The target is a MarR family DNA-binding transcriptional regulator from Eubacteriales.

Target sequence: MLPILSYVQHYKKYHAARFEVASVQYGLNQLEIDILLFLHNNPDCRTASDICRYRGLAKSNVSAAVERLRARGVLTVSPAPDNRRQRLLGFAPDALPMVAVLADIQRCSLEPLFAGFTAQEQQTLQDYLRRMDANLLRELNKE

Starting nanobody (numbered sequentially, not by an antibody scheme): DVQLQASGGGSVQAGGSLRLSCVASQNIFPNSTAGWYRQVPGSQRERVALIFDSLTNYAGSVEGRFTISRDNAKNSIYLQMNNLKPEDSAVYYCRAKSVNEYWGQGTQVTVSS

In silico complex, binder last:
């Protein structure tokens, strides 16, 4: 099996297991956790369309999850200053501690994956993954 | 292979306390979702408490009475059970999960009225 395919399969399982306690504690499913982490890690990406594009997720699933998060007071939705039809997502202040916990879990889950790597190797790997992801996003946007 | 060994069960009067221990044969708890589950014969196992990193979660029926903790130096997790009730009687199993899932053999807790 190609190493990248094996890694993706193993990482999905690893990721899900590491968020099990948070999922139960906060009553969040995996899609909701992924959305919150995406918004946390990408503060310039503030629309449901951004989530769909960068995560490769179905618009209906993202819209439903965003609405559930808004309804429970985790996300806020406001019109963009220069385009009232565009809806910008943000975190409700009361949700910030929960988002910080999720972000810490993600950070701690990624650190062991770099065991045995030098700082230069980590930087090179991140650069290569960034390049691969850019190529992948171009493929996903083709018609 | 990883083995989990549960201990600390026993018989106690209602209102009493017990402390369960689970020792792993390898250092797996820092990188795992760990927890305690319990089972009464004829029923499915139910979650009692979970721990990962600094985050904990408890079943509503035990919240405020039970405390899960982890000691990475001893490769162990614990469940402190206070103010025990007859409905807490069950076999208690420890679990660790990351890519693989490991279960202890169970330890019996019996609470008499």

Every structure and binding outcome here was predicted by computation rather than measured.

## Aspartate 53 to serine

With the binder's aspartate 53 changed to serine in CDR2, predicted binding was about the same. Neither the starting nanobody nor this mutant could be placed reliably on the target, so there were no contacts to compare. The starting design remained the parent.

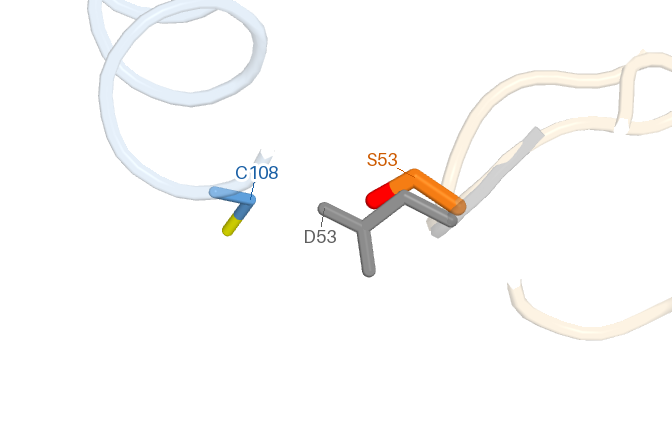
Aspartate 53 to serine, with the old side chain in gray, the new one in orange and target Cys108 in blue. Here and below, any dashes link polar atoms that lie close in one sampled model; the text follows the consensus of the predictions, so the two can differ.

## Arginine 95 to asparagine

Changing arginine 95 to asparagine in CDR3 left the binder neither stronger nor weaker in the predictions. It still had no dependable binding position, and the replacement was dropped.

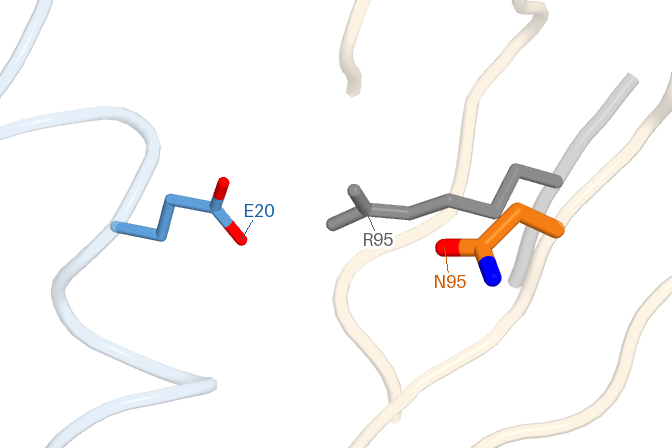
Arginine 95 to asparagine, with target Glu20.

## Lysine 97 to arginine

Next came lysine 97 to arginine in CDR3, and predicted affinity improved. The binder now took up a defined position, with Arg97 lying against target Ala17 and forming a salt bridge to target Glu20. Lysine is also positive, so charge alone probably did not explain the gain. This mutant became the parent.

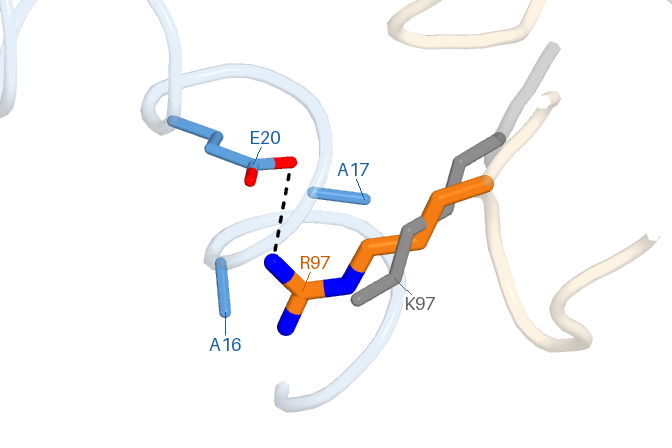
Lysine 97 to arginine, with target Ala16, Ala17 and Glu20.

## Serine 98 to isoleucine

The serine 98 to isoleucine mutant was predicted to bind the target better. This CDR3 serine had only grazed target Lys13 and Ala17, whereas isoleucine rested against target Tyr14 and made a backbone hydrogen bond to target Arg18. A hydrophobic side chain plausibly suited the aromatic ring.

Elsewhere, binder Asn31 gained a hydrogen bond to target Tyr14, while binder Thr33 lost one to the backbone of target Ala17. The replacement was carried forward.

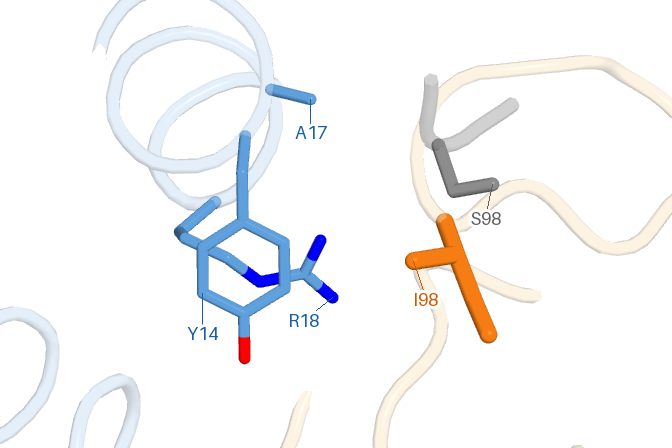
Serine 98 to isoleucine, with target Tyr14, Ala17 and Arg18.

## Leucine 50 to lysine

With leucine 50 changed to lysine in CDR2, the binder was predicted to hold the target far less firmly. Leucine had sat against target Val21, and the mutant had no reliable placement. Burying a charge against that hydrophobic side chain was probably too costly, and Leu50 stayed.

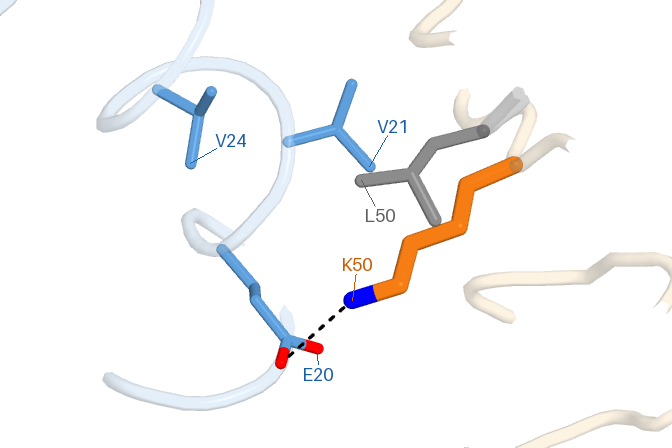
Leucine 50 to lysine, with target Glu20, Val21 and Val24.

## Asparagine 57 to aspartate

For asparagine 57 to aspartate, also in CDR2, the modelled interface was far worse. Asparagine had touched target Val24 and hydrogen-bonded to target Gln25, but the mutant gave no convincing complex. Aspartate is similar in size, which suggested that the added charge or the missing amide donor was responsible. The parent was retained.

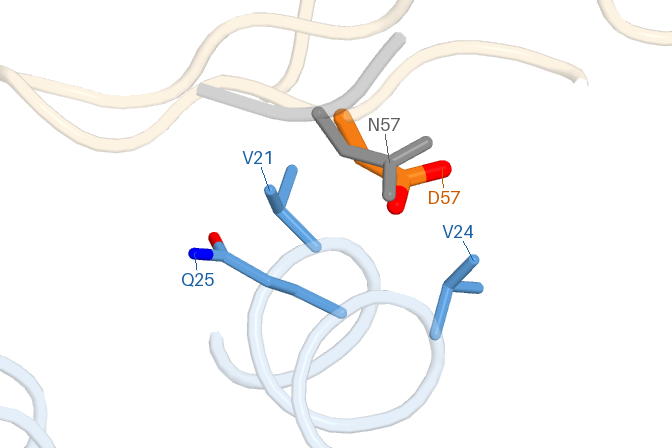
Asparagine 57 to aspartate, with target Val21, Val24 and Gln25.

## Arginine 97 to valine

Changing arginine 97 to valine made predicted binding neither tighter nor looser. Valine kept the contact with target Ala17 but gave up the salt bridge to target Glu20.

Binder Thr33 regained its bond to the target Ala17 backbone and left target Val21. Binder Leu50 picked up target Val24, Leu55 exchanged target Tyr26 for Val101, and Asn31 lost its bond to target Tyr14. The salt bridge seemed dispensable, although these shifts may have compensated for it. The parent kept Arg97.

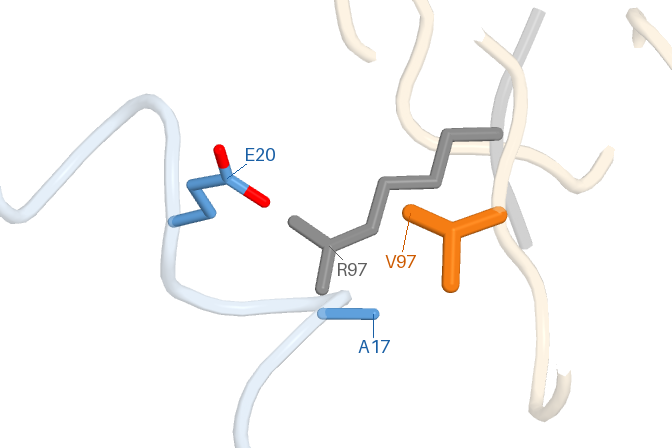
Arginine 97 to valine, with target Ala17 and Glu20.

## Asparagine 31 to threonine

Asparagine 31 to threonine in CDR1 followed, and computed affinity worsened. The backbone hydrogen bond to target Arg18 survived, but the bond to target Tyr14 did not. That bond had also vanished in the previous mutant at no net cost, so its loss was at best a partial explanation. Threonine was not adopted.

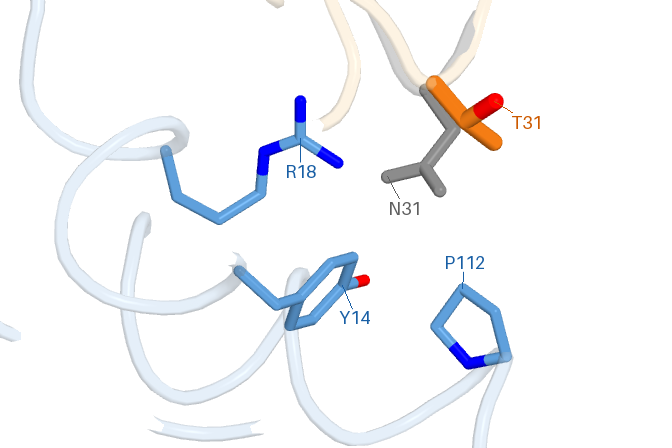
Asparagine 31 to threonine, with target Tyr14, Arg18 and Pro112.

## Threonine 56 to isoleucine

The threonine 56 to isoleucine mutant was expected to bind about as well as the parent. Both residues at this CDR2 position merely brushed target Val21 and Gln25, probably leaving little for a more hydrophobic side chain to bury. Binder Asn31 lost its bond to target Tyr14, and Ile98 its backbone bond to target Arg18, without an evident penalty. The parent was unchanged.

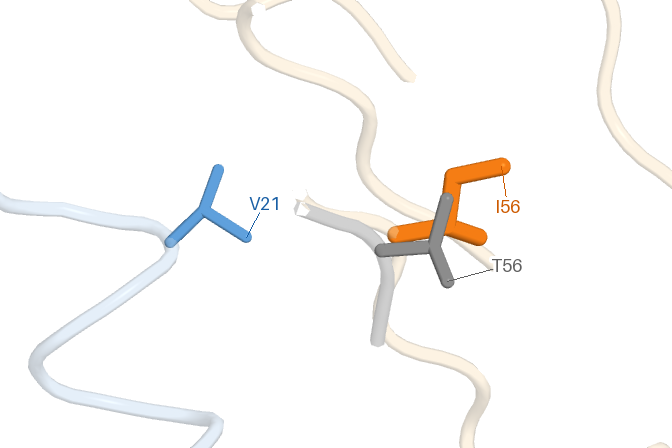
Threonine 56 to isoleucine, with target Val21.

## Asparagine 31 to methionine and aspartate 53 to serine

With asparagine 31 changed to methionine and aspartate 53 to serine, the binder held the target more firmly in the predictions. Met31 traded the hydrogen bond to target Tyr14 for packing against target Tyr14 and Pro112, keeping the backbone bond to target Arg18. Asp53 had made no consistent contact, whereas Ser53 hydrogen-bonded to target Asp104 and touched target Cys108.

Binder Thr33 gained hydrogen bonds to target Arg18 and the Ala17 backbone, and binder Phe52 reached target Ser109. Both lost contact with target Val21, as binder Arg47 did with target Val24.

Flexible, nonpolar methionine may have fitted the two rings, and serine may have relieved repulsion from target Asp104. Neither could be credited separately, since serine had been tried alone only in a binder with no defined position. The double mutant became the parent.

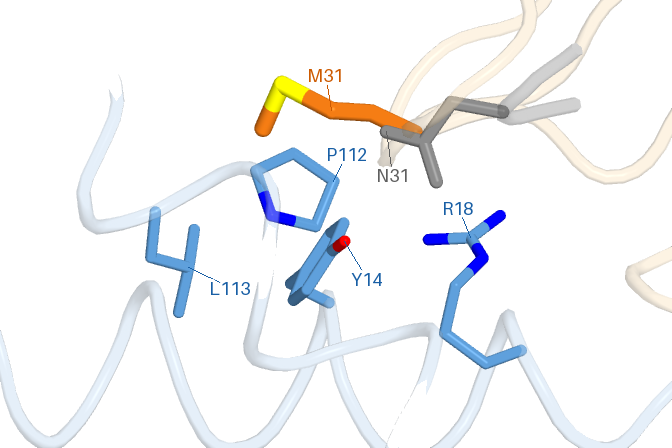
Asparagine 31 to methionine, with target Tyr14, Arg18, Pro112 and Leu113.

## Phenylalanine 52 to lysine

For phenylalanine 52 to lysine in CDR2, the predicted interface was much poorer. The ring had lain against target Arg18, Ile105, Cys108 and Ser109, and without it the binder could not be placed with confidence. Lysine probably sacrificed that broad packing while bringing a positive charge near target Arg18. Phe52 was kept.

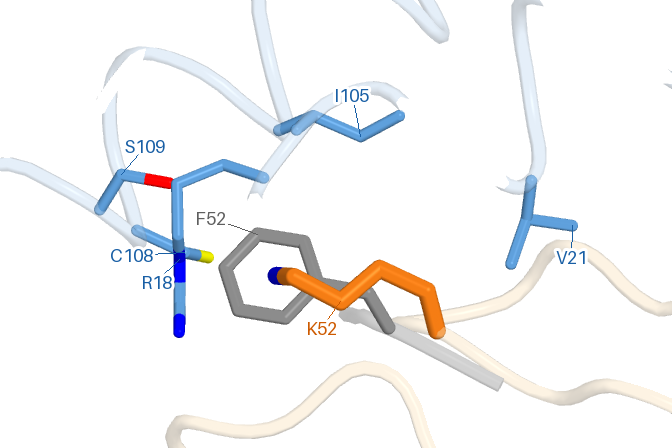
Phenylalanine 52 to lysine, with target Arg18, Val21, Ile105, Cys108 and Ser109.

## Isoleucine 98 to valine

Changing isoleucine 98 to valine left predicted binding strength about where it was. Valine preserved both the packing against target Tyr14 and the backbone bond to target Arg18, so isoleucine's extra carbon apparently mattered little. The parent kept Ile98.

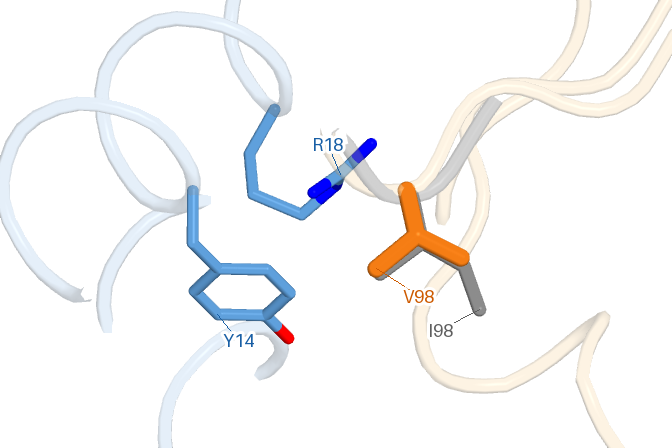
Isoleucine 98 to valine, with target Tyr14 and Arg18.

## Arginine 95 to asparagine, revisited

Arginine 95 to asparagine came up again, and predicted affinity fell sharply. In this parent, Arg95 formed a salt bridge with target Glu20, and the mutant no longer docked convincingly. Short, neutral asparagine could not supply that pairing. The same replacement had probably looked harmless earlier because there was no settled interface to lose. Arg95 stayed.

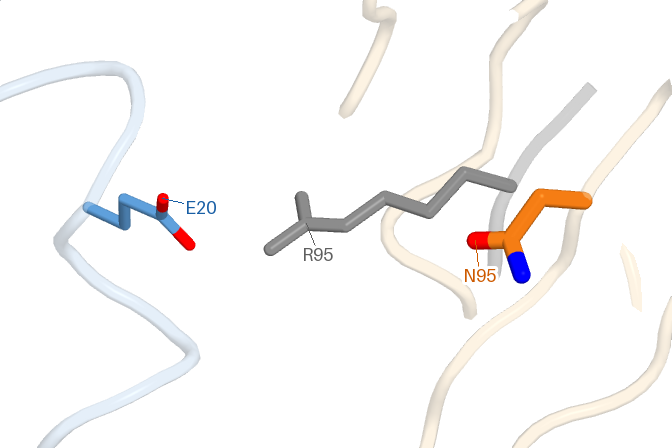
Arginine 95 to asparagine, with target Glu20.

## Threonine 33 to lysine

The threonine 33 to lysine mutant in CDR1 was predicted to bind far worse. Threonine had hydrogen-bonded to target Arg18 and the Ala17 backbone while resting on target Glu20. Lysine kept the Ala17 bond and formed a salt bridge with Glu20, but lost the Arg18 bond.

Binder Met31 shifted from target Tyr14 and Pro112 to Cys108 and Glu111, binder Ile98 picked up target Pro112, and binder Phe52 lost target Ser109. The longer side chain seemingly disturbed more than its salt bridge repaid, and it was discarded.

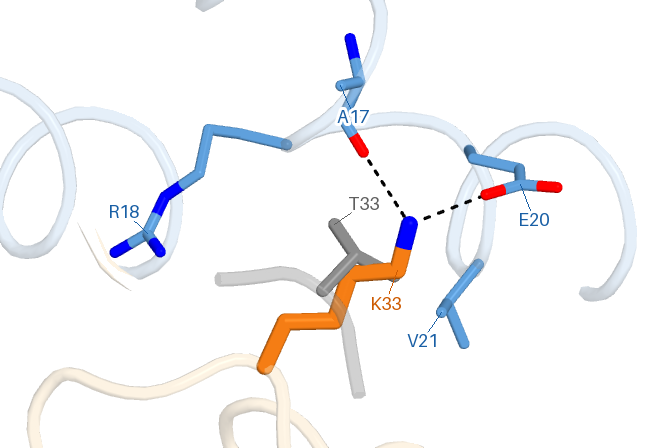
Threonine 33 to lysine, with target Ala17, Arg18, Glu20 and Val21.

## Valine 99 to alanine

With valine 99 changed to alanine in CDR3, the binder's predicted hold was much weaker. Valine had contacted target Lys13 and Tyr14, while alanine reached only Lys13. Binder Thr33 also lost its bond to target Arg18, Phe52 its contact with target Ser109, and Leu55 its contact with target Ile105. Valine's bulk may therefore have helped seat the other loops. Val99 was retained.

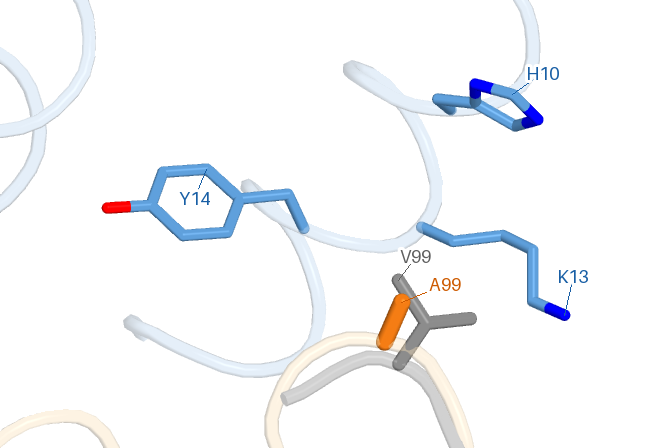
Valine 99 to alanine, with target His10, Lys13 and Tyr14.

## Threonine 33 to asparagine

For threonine 33 to asparagine, the modelled interface bound worse. Asparagine made hydrogen bonds to the target backbone at Ala17, Arg18 and Val21 and leaned on target Glu20 and Val21. Binder Leu50 also gained target Val24, and Phe52 gained target Val21.

However, binder Met31 lost target Tyr14, Phe52 lost target Ser109, and Ser53 lost its bond to target Asp104. As with lysine, a larger residue here seemed to gain local contacts at its neighbours' expense. Thr33 stayed.

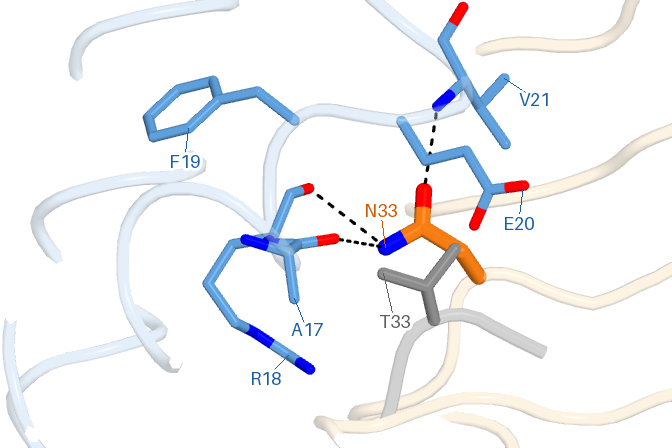
Threonine 33 to asparagine, with target Ala17, Arg18, Phe19, Glu20 and Val21.

## What this target wants

The best design carried lysine 97 to arginine, serine 98 to isoleucine, asparagine 31 to methionine and aspartate 53 to serine. It was predicted to bind far better than the start, with moderate confidence in its interface.

Final sequence: DVQLQASGGGSVQAGGSLRLSCVASQNIFPMSTAGWYRQVPGSQRERVALIFSSLTNYAGSVEGRFTISRDNAKNSIYLQMNNLKPEDSAVYYCRARIVNEYWGQGTQVTVSS

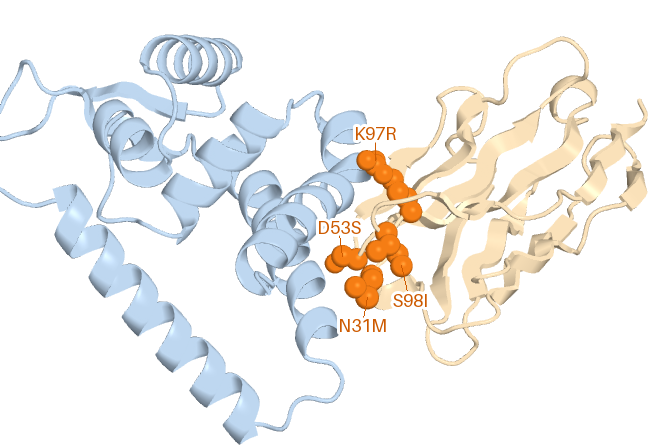
The final complex, with the target in pale blue, the binder in pale orange and side chains that differ from the start as orange spheres.

The predictions favored hydrophobic side chains on two patches of the target's helices. Around target Tyr14, these were binder Met31, isoleucine or valine at 98, and Val99. Across the patch containing target Val21, Ile105 and Cys108, they were binder Leu50, Phe52 and Leu55, though Leu55 was never varied.

Among the binder's polar residues, they favored Arg95 paired with target Glu20, neutral Asn57 at target Gln25, and compact Thr33 beside target Ala17 and Arg18. Small, uncharged Ser53 appeared to suit target Asp104, although its benefit was seen only together with Met31. Binder position 97 accepted arginine or valine against target Ala17, and peripheral position 56 took threonine or isoleucine.

The predictions argued against putting lysine at binder position 50 or 52, aspartate at 57 or threonine at 31. They also disfavored removing Arg95, shrinking Val99 and enlarging Thr33, even when the larger residue made new contacts of its own.